Minibinder design against a Bacillota AAA-type ATPase

The target is a protein from Bacillota that contains an AAA-type ATPase core domain, and the sequence used here may be just one domain of it. The binder is a 63-residue minibinder.

Target sequence: MQGLLHSPKIIILDEPTGGLDPLMQQTFFEILKEENQRGATVLFSSHILSEVQKLCHRVAIIKEGRIIRIDTMASLQENMYLKVELETKDQLPETFLNEAMSNPKIIDHNLSFMYKGDTNELIAKLAQLDVVRISMSEPDLEEIFMHYYEKE

Starting binder sequence: EESEADVVVEAMREQLKNGRNTLFLLDDGGAVAFRPPKDTENLEELVEEIAEEVYEFFEELEQ

The two are predicted to dock like this:
């Protein structure tokens, strides 16, 4: 028997955005956010990880019926690479790339690579360049999942 | 042997001390987001009250 004097409000949704256009998807998530702020608990399933990535700060990875990893999104991202894209005024020196940088791509004055190393060392190397534009981004949820799931 | 529902329910109970939203990444590459209300004072009680619904939800996903 699971009856209580006051049951919590719960919203359980299974793949609810299938078939919705982008405007309806945004409206749907705004409604969920409003209901959550009003005291509803939301349980939401999806195979579109970019949709759900913004809903939570902690991630638990389940493999073969066990939690193999549980941590904050920020902590999981710190243990992975950064995606770096930049544009410089001049040609890059040949010695700019090092072993902490992988998958480099150079097209004219645009460079991209994946960086796995000390962030302050990266910043110091970048400060020696005439950088016009730079983007640094953390791995997305799919990249985090594959990294930890296959590693175990 | 534990089902994914059992694992998720137990993990929700462990989250009670932190009061944090948790995303559960499942074997099939899908995910379940759990978002309790921001001001929930007794998450353990909340999780116990919804545990059967969570369990049934995960059983349906496994089919």
């Amino acid at each position: 028997m699971q009856g209580l004097l006051h049951s919590p409000k719960i919203i359980i949704l299974d793949e609810p955005t299938g078939g919705l256009d982008p405007l309806m998807q945004q409206t749907f998530f705004e409604i969920l956010k409003e209901e959550n702020q009003r005291g509803a608990t939301v349980l939401f399933s999806s195979h579109i990880l970019s949709e759900v990535q913004k809903l939570c700060h902690r991630v638990a990875i389940i493999k073969e019926g066990r939690i193999i990893r549980i941590d904050t999104m920020a902590s999981l991202q710190e243990n992975m690479y950064l995606k770096v894209e930049l544009e410089t005024k001049d040609q890059l020196p040949e010695t700019f790339l090092n072993e902490a940088m992988s998958n480099p791509k150079i097209i004219d004055h645009n460079l991209s690579f994946m960086y796995k190393g000390d962030t302050n060392e990266l910043i110091a190397k970048l400060a020696q360049l005439d950088v016009v534009r730079i983007s640094m981004s953390e791995p997305d949820l799919e990249e985090i999942f594959m990294h930890y799931y296959e590693k175990e | 042997e534990e089902s994914e529902a059992d694992v998720v329910v137990e993990a929700m109970r462990e989250q009670l001390k932190n009061g944090r939203n948790t995303l559960f990444l499942l074997d099939d590459g899908g995910a379940v987001a759990f978002r309790p209300p921001k001001d929930t004072e007794n998450l353990e009680e909340l999780v116990e009250e919804i545990a059967e619904e969570v369990y049934e939800f995960f059983e349906e996903l496994e089919q």

The site includes two target strands, one carrying Thr41 to Ser46 and the other Arg58 to Lys63, along with nearby helix residues such as Leu55, Leu141 and Tyr149. The binder's first strand pairs with the Arg58 strand and its second with the Thr41 strand, while its two helices add side-chain contacts.

All structures here are computed, and every verdict on binding derives from those models rather than from measurement. Each variant is compared with the baseline, the best design up to that point, which is initially the starting binder. Edits are always to the binder.

1. L26F and A33K alter both binder strands. Leu26 only grazes target Ile62 and Phe145, while Ala33 pairs its backbone with target Phe44 and rests against Leu55. Together, these edits are expected to lower affinity sharply. The model cannot place the variant reliably. A long, charged lysine may fit poorly beside target Leu55, but the two effects cannot be separated.

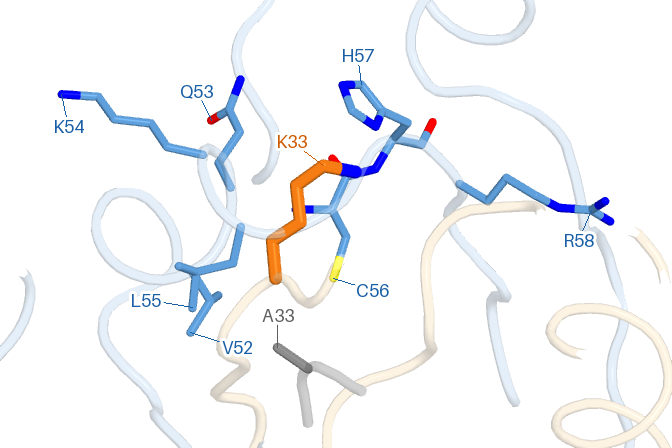
A33K, with the variant laid onto the baseline pose near target Lys54, Leu55 and Cys56; the old side chain is gray, the new one orange and the target's residues blue. Here and below, any dashes link polar atoms that lie close in one sampled model; only those that persist from model to model count as bonds in the text.

2. This variant combines N21H, A33L and E52T. Loop residue Asn21 touches target Cys56 and pairs its backbone with Arg58, Ala33 meets target Phe44 and Leu55, and Glu52 in the second helix has no consistent partner. According to the structural model, the combination greatly decreases binding. No dependable pose emerges. Leucine is uncharged, so any trouble at position 33 could be one of size, though the other edits may contribute.

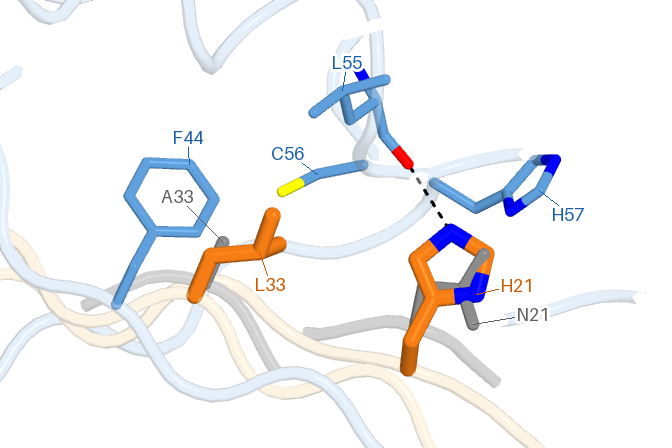
A33L and N21H with target Phe44, Leu55, Cys56 and His57.

3. D28E, V32A and A33N fall in and just before the second strand. Asp28 hydrogen-bonds to target His47, Val32 lies against target Leu43 and Ser45, and Ala33 against Leu55. Against the baseline, the variant loses heavily on predicted affinity. Its placement is uncertain. A displaced carboxylate, a smaller nonpolar contact and a larger residue at position 33 are all possible causes.

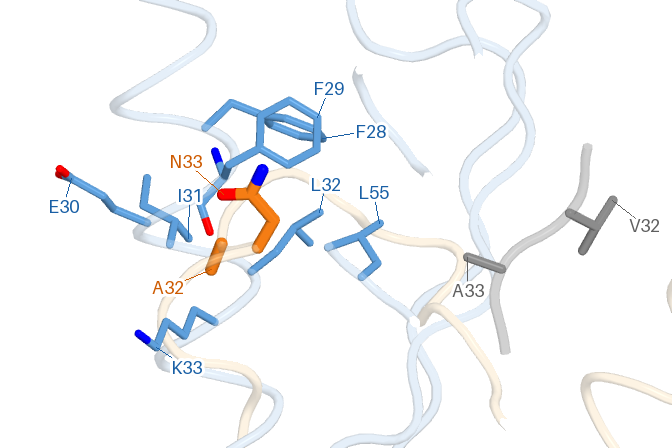
A33N and V32A, with the variant laid onto the baseline pose, shown with target Phe28 to Lys33 and Leu55.

4. A31L enlarges a second-strand residue whose backbone hydrogen-bonds with target Ser46. In our computational screen, this single edit is predicted to weaken binding severely. The complex is no longer well defined. Leucine may be hard to accommodate while the strands remain paired, although no contacts are available to confirm this.

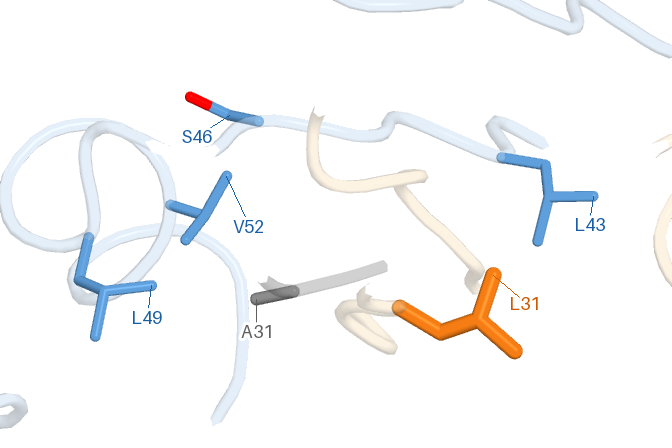
A31L, with the variant laid onto the baseline pose near target Leu43, Ser46, Leu49 and Val52.

5. R20Y and T22V sit at the entry to the first strand. Arg20 brushes target Arg58, and Thr22 makes only marginal contact with target Cys56, Arg58 and Ala60. The pair is expected to lower affinity for the target. The variant has no trustworthy pose, and the faint original contacts do not explain the loss.

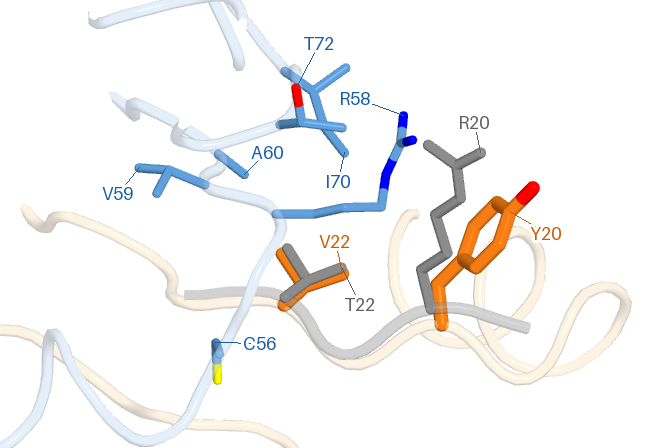
T22V and R20Y with target Cys56, Arg58, Val59 and Ala60.

6. N21H is now paired with F24V. Asn21 contacts target Cys56 and Arg58, and Phe24 in the first strand covers target Ala60 and Ile62. According to the structural model, these edits decrease binding substantially. The binder's position is unresolved. Valine probably covers less of this nonpolar patch than an aromatic ring does, but the histidine may share responsibility.

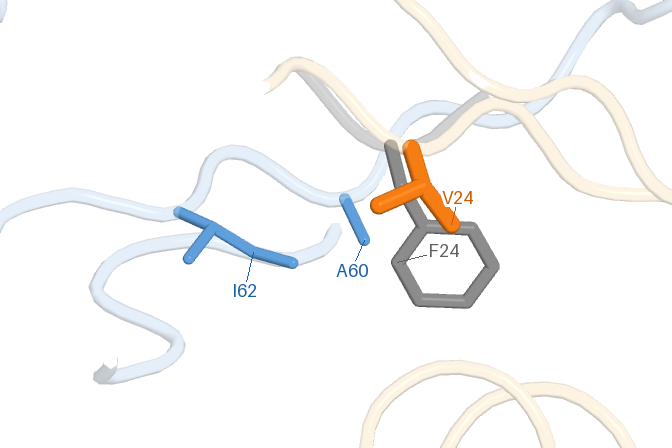
F24V with target Ala60 and Ile62.

7. D27W replaces a loop aspartate that touches target Lys63 and hydrogen-bonds to Tyr149 and the Glu64 backbone. Against the baseline, the D27W variant loses on predicted affinity by a wide margin. No reliable complex is obtained. Tryptophan adds bulk and lacks the carboxylate's hydrogen-bond acceptors, so it likely cannot maintain this polar junction.

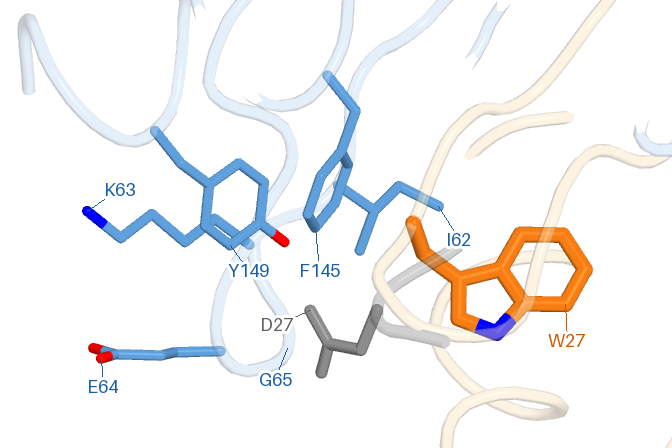
D27W with target Lys63, Glu64, Gly65 and Tyr149.

8. F24E substitutes an acid for the ring lying over target Ala60 and Ile62. In our computational screen, F24E is predicted to weaken binding greatly. The model finds no convincing placement. Because the edit stands alone, it implicates position 24 directly: these target side chains offer a carboxylate no polar partner and probably need hydrophobic cover.

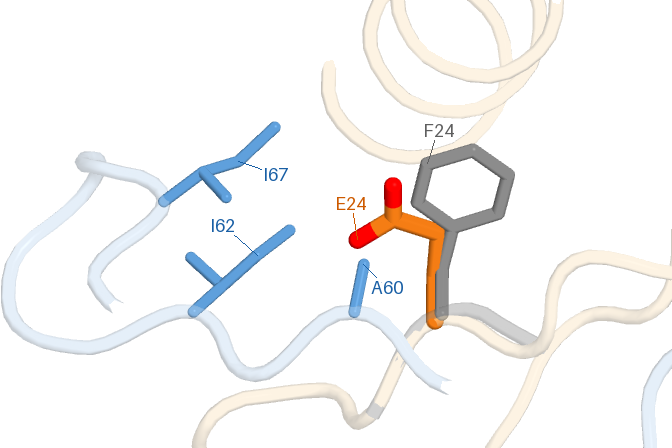
F24E with target Ala60, Ile62 and Ile67.

9. E49N and F57L both lie in the second helix. Glu49 has no persistent target contact, whereas Phe57 spans target Ile12, Leu13, Asp14, Leu43 and Ser45. These edits are expected to reduce affinity. The resulting pose is uncertain. Leucine may be too small to bridge the same surface, although F57L is not tested alone.

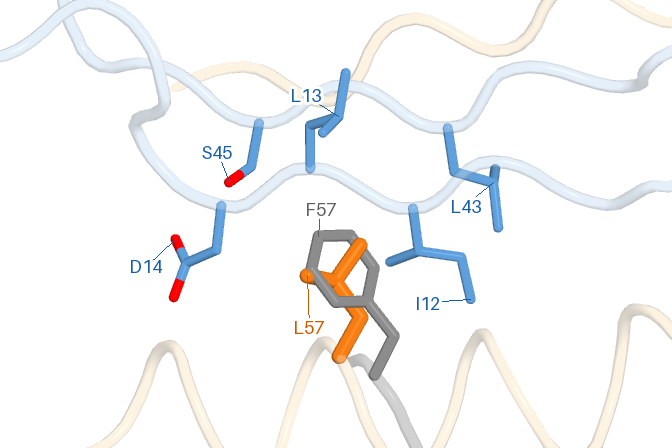
F57L with target Ile12, Leu13, Asp14, Leu43 and Ser45.

10. D27L and R35L replace two charged residues. Asp27 contacts target Lys63, Glu64 and Tyr149. Arg35, in the second strand, hydrogen-bonds to target Asn36 and the Leu55 backbone, leans on Leu55, and pairs its backbone with Val42. According to the structural model, the pair decreases binding drastically. The variant cannot be positioned with confidence. Losing the carboxylate at position 27 could suffice, as D27W suggests, so little follows about R35L.

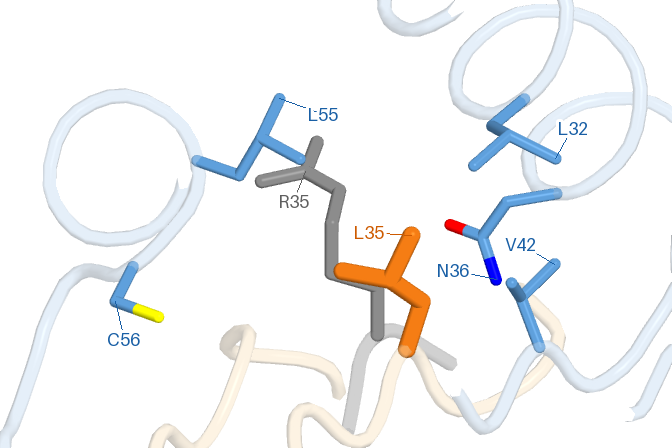
R35L with target Leu32, Asn36, Val42 and Leu55.

11. N21E introduces a charge at the loop residue that touches target Cys56 and pairs with the Arg58 backbone. Against the baseline, the variant roughly ties on predicted affinity. Glu21 retains the Cys56 contact and hydrogen-bonds to target His57, while the backbone bond to Arg58 is no longer seen. One polar interaction may offset the other. The starting design remains the baseline.

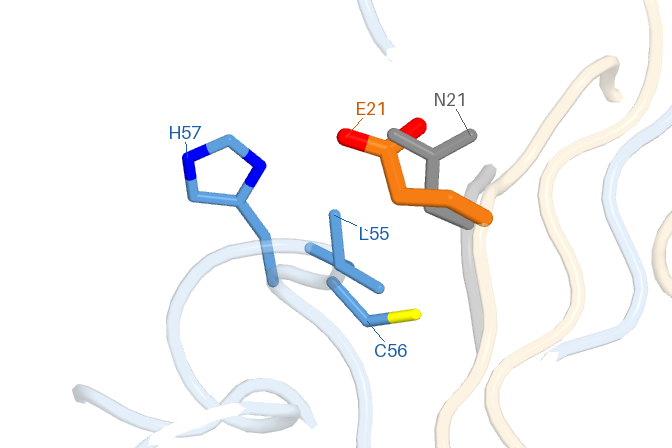
N21E with target Leu55, Cys56 and His57.

12. Q15E changes a first-helix glutamine that hydrogen-bonds to target Arg58. In our computational screen, Q15E is predicted to strengthen binding. Glu15 forms a salt bridge with Arg58, while binder Phe57 loses its contact with target Leu13. Glutamate has nearly the same shape as glutamine, so it probably adds electrostatic attraction with little rearrangement. This variant becomes the baseline.

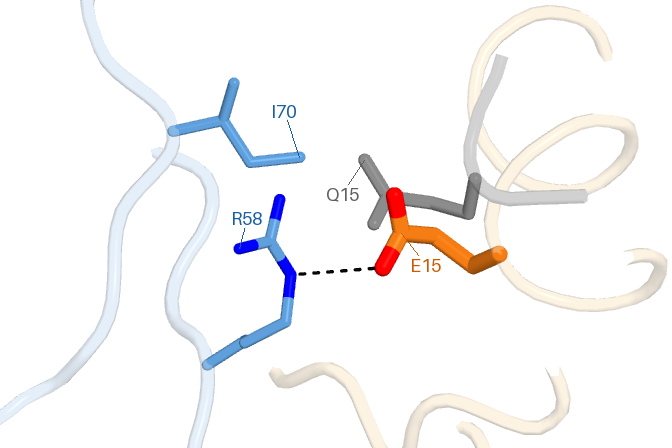
Q15E with target Arg58 and Ile70.

13. V7A and F57S shorten one side chain in each helix. Val7 contacts target Ile62, Gly65, Arg66 and Ile67, and Phe57 now contacts target Ile12, Asp14 and Ser45. The two edits are expected to lower affinity steeply. No well-supported pose remains. Both remove nonpolar surface from the interface, and either could account for the loss.

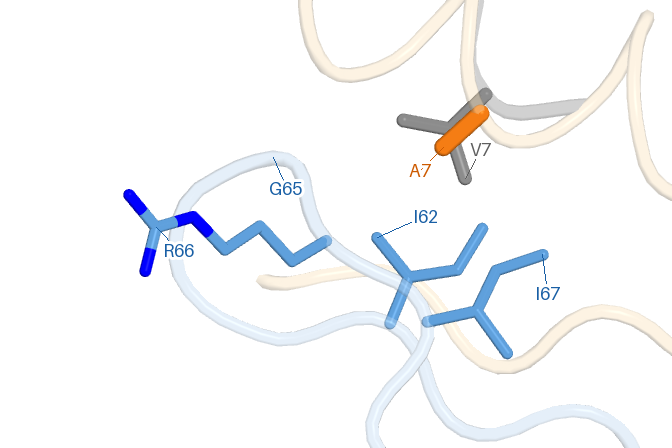
V7A with target Ile62, Gly65, Arg66 and Ile67.

14. N21Y and D27V alter the loops at either end of the first strand. Asn21 meets target Cys56 and Arg58, and Asp27 meets target Lys63, Glu64 and Tyr149. According to the structural model, binding decreases greatly. The placement is unreliable. Like tryptophan and leucine, valine cannot supply the carboxylate's hydrogen bonds at position 27, though the tyrosine's share is unknown.

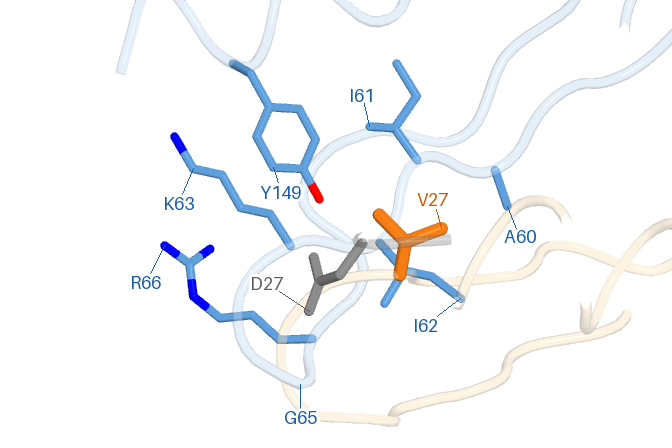
D27V, with the variant laid onto the baseline pose near target Ile62, Lys63, Gly65 and Tyr149.

15. T22V and F24R in the first strand accompany I50M in the second helix. Thr22 lies against target Arg58, Phe24 against target Ala60 and Ile62, and Ile50 against target Ile10 and Thr41. Against the baseline, the variant loses badly on predicted affinity. The model settles on no clear arrangement. Placing a charge over the nonpolar patch at position 24 is a plausible cause, but none of these edits is isolated.

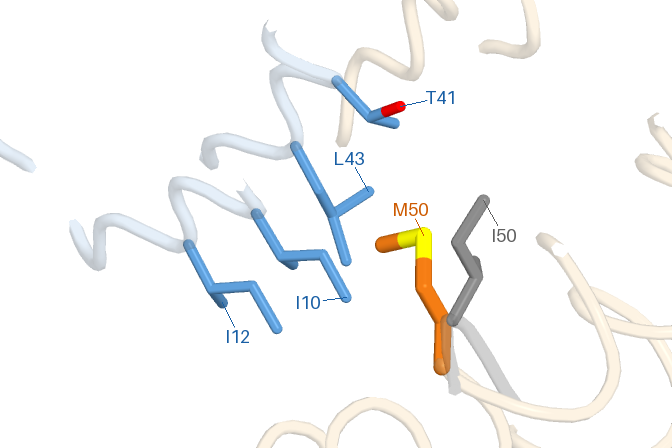
I50M with target Ile10, Ile12, Thr41 and Leu43.

16. F24E returns, this time with E53R. Phe24 covers target Ala60 and Ile62, and Glu53 in the second helix rests on target Ile10 and Ile12. In our computational screen, the pair is predicted to weaken binding severely. The pose is again doubtful. F24E alone has a similarly large effect in variant 8, so this result says little about E53R.

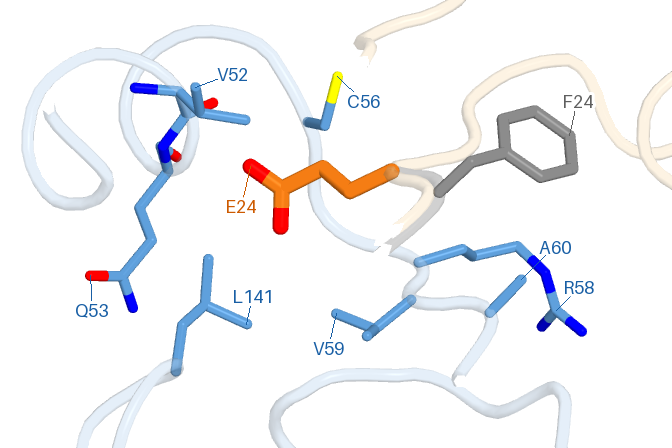
F24E with target Cys56, Arg58, Val59 and Ala60.

17. R20N and L26F lie at opposite ends of the first strand. Arg20 presses against target Arg58, bringing two positive charges together, and Leu26 only skims target Ile62, Phe145 and Tyr149. These edits are expected to raise affinity for the target. Asn20 contacts target His57 and Arg58, and Phe26 settles against Ile62. Binder Glu4 gains contacts with target Ile62 and Gly65, while binder Leu25 trades target Val59 and Ile61 for Tyr149.

Relieved repulsion and fuller nonpolar contact may both help. Removing the charge is no guarantee, however, since variant 5 also removes it, using tyrosine. The result points toward A33K as the likelier problem in variant 1, which shares L26F. Both edits join Q15E in the baseline.

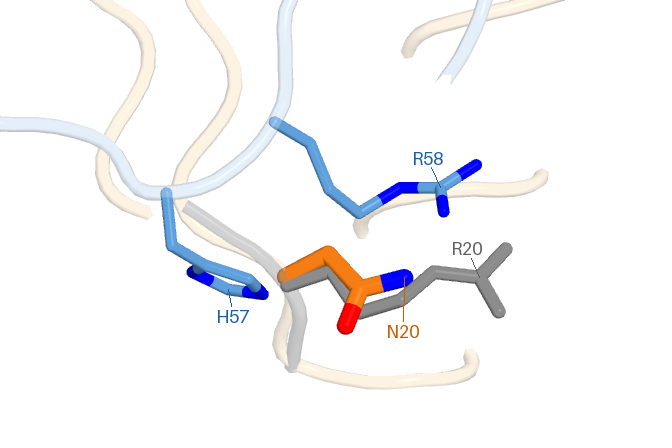
R20N with target His57 and Arg58.

18. D27E, A33G and R35L are made together. Asp27 hydrogen-bonds to the target Glu64 backbone and touches Tyr149, and Ala33 pairs with target Phe44 and touches Leu55. Arg35 hydrogen-bonds to target Asn36 and the backbones of Val42 and Leu55. According to the structural model, the combination increases binding. Glu27 keeps the aspartate's contacts and reaches target Lys63. Gly33 preserves strand pairing but gives up Leu55. Leu35 retains its backbone bonds and lies against target Asn36, Val42 and Phe44.

Elsewhere, binder Asn21 now hydrogen-bonds to the target Leu55 backbone, and binder Leu23 and Leu25 gain target Phe44 and Val59, respectively. The Glu4 contacts and the contact of Asn20 with His57 are lost. Glycine may let the strands nestle closer while leucine adds hydrophobic contact, but no single edit can be credited. All three enter the baseline.

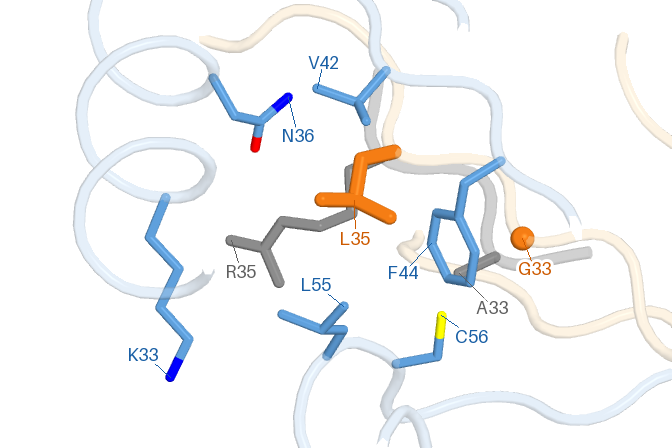
R35L and A33G with target Asn36, Val42, Phe44 and Leu55.

19. This variant combines V7L, A31I and V32A. Val7 contacts target Ile62 and Ile67, Ala31 pairs with the target Ser46 backbone, and Val32 only brushes target Leu43, Phe44 and Ser45. Against the baseline, it loses on predicted affinity. Leu7 keeps Ile62 but exchanges Ile67 for Gly65 and Arg66, and Ala32 just grazes Phe44. Ile31 maintains strand pairing and touches target Ser46 through Leu49 as well as Val52, while binder Leu25 loses Leu49. Isoleucine thus fits, but may displace an existing contact. The cause is not isolated, and the baseline stays.

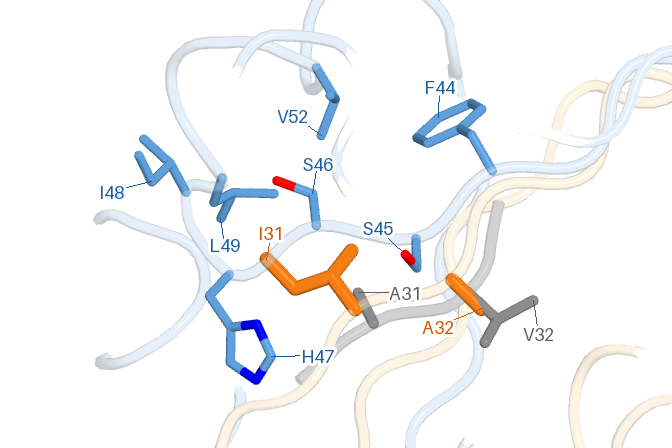
A31I and V32A with target Phe44, Ser46, Leu49 and Val52.

The best design overall is variant 18, which carries Q15E, R20N, L26F, D27E, A33G and R35L. Its interface is modelled with confidence, and its predicted binding is far stronger than that of the starting design.

Final binder sequence: EESEADVVVEAMREELKNGNNTLFLFEDGGAVGFLPPKDTENLEELVEEIAEEVYEFFEELEQ

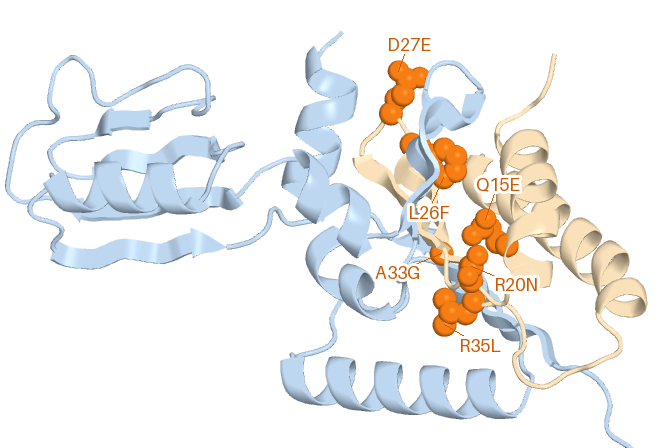
The whole final complex, with the target pale blue, the binder pale orange and the side chains that differ from the start as orange spheres.

For this target, the predictions favor a binder that pairs with both target strands. Binder positions 21, 23 and 25 form backbone bonds with target Arg58, Ala60 and Ile62, while positions 31, 33 and 35 do so with target Ser46, Phe44 and Val42. Hydrophobic side chains fill in around these bonds: leucines at 23, 25 and 35, and phenylalanines at 24 and 26 by target Ile62. From the helices, binder Val7 meets target Ile62 and Ile67, and Phe57 spans the surface around target Ile12 and Leu43.

At the polar contacts, the models favor an acid at position 15 to pair with target Arg58, and an acid at 27 near target Lys63, Glu64 and Tyr149. A small, neutral polar residue at 20 appears suitable, and position 21 accepts asparagine or glutamate.

The clearest changes to avoid, each predicted to be very costly on its own, are glutamate at 24, tryptophan at 27 and leucine at 31. Evidence from combined edits also argues against residues larger than alanine at 33, smaller ones at 57, valine or arginine at 24, and nonpolar replacements for the acid at 27.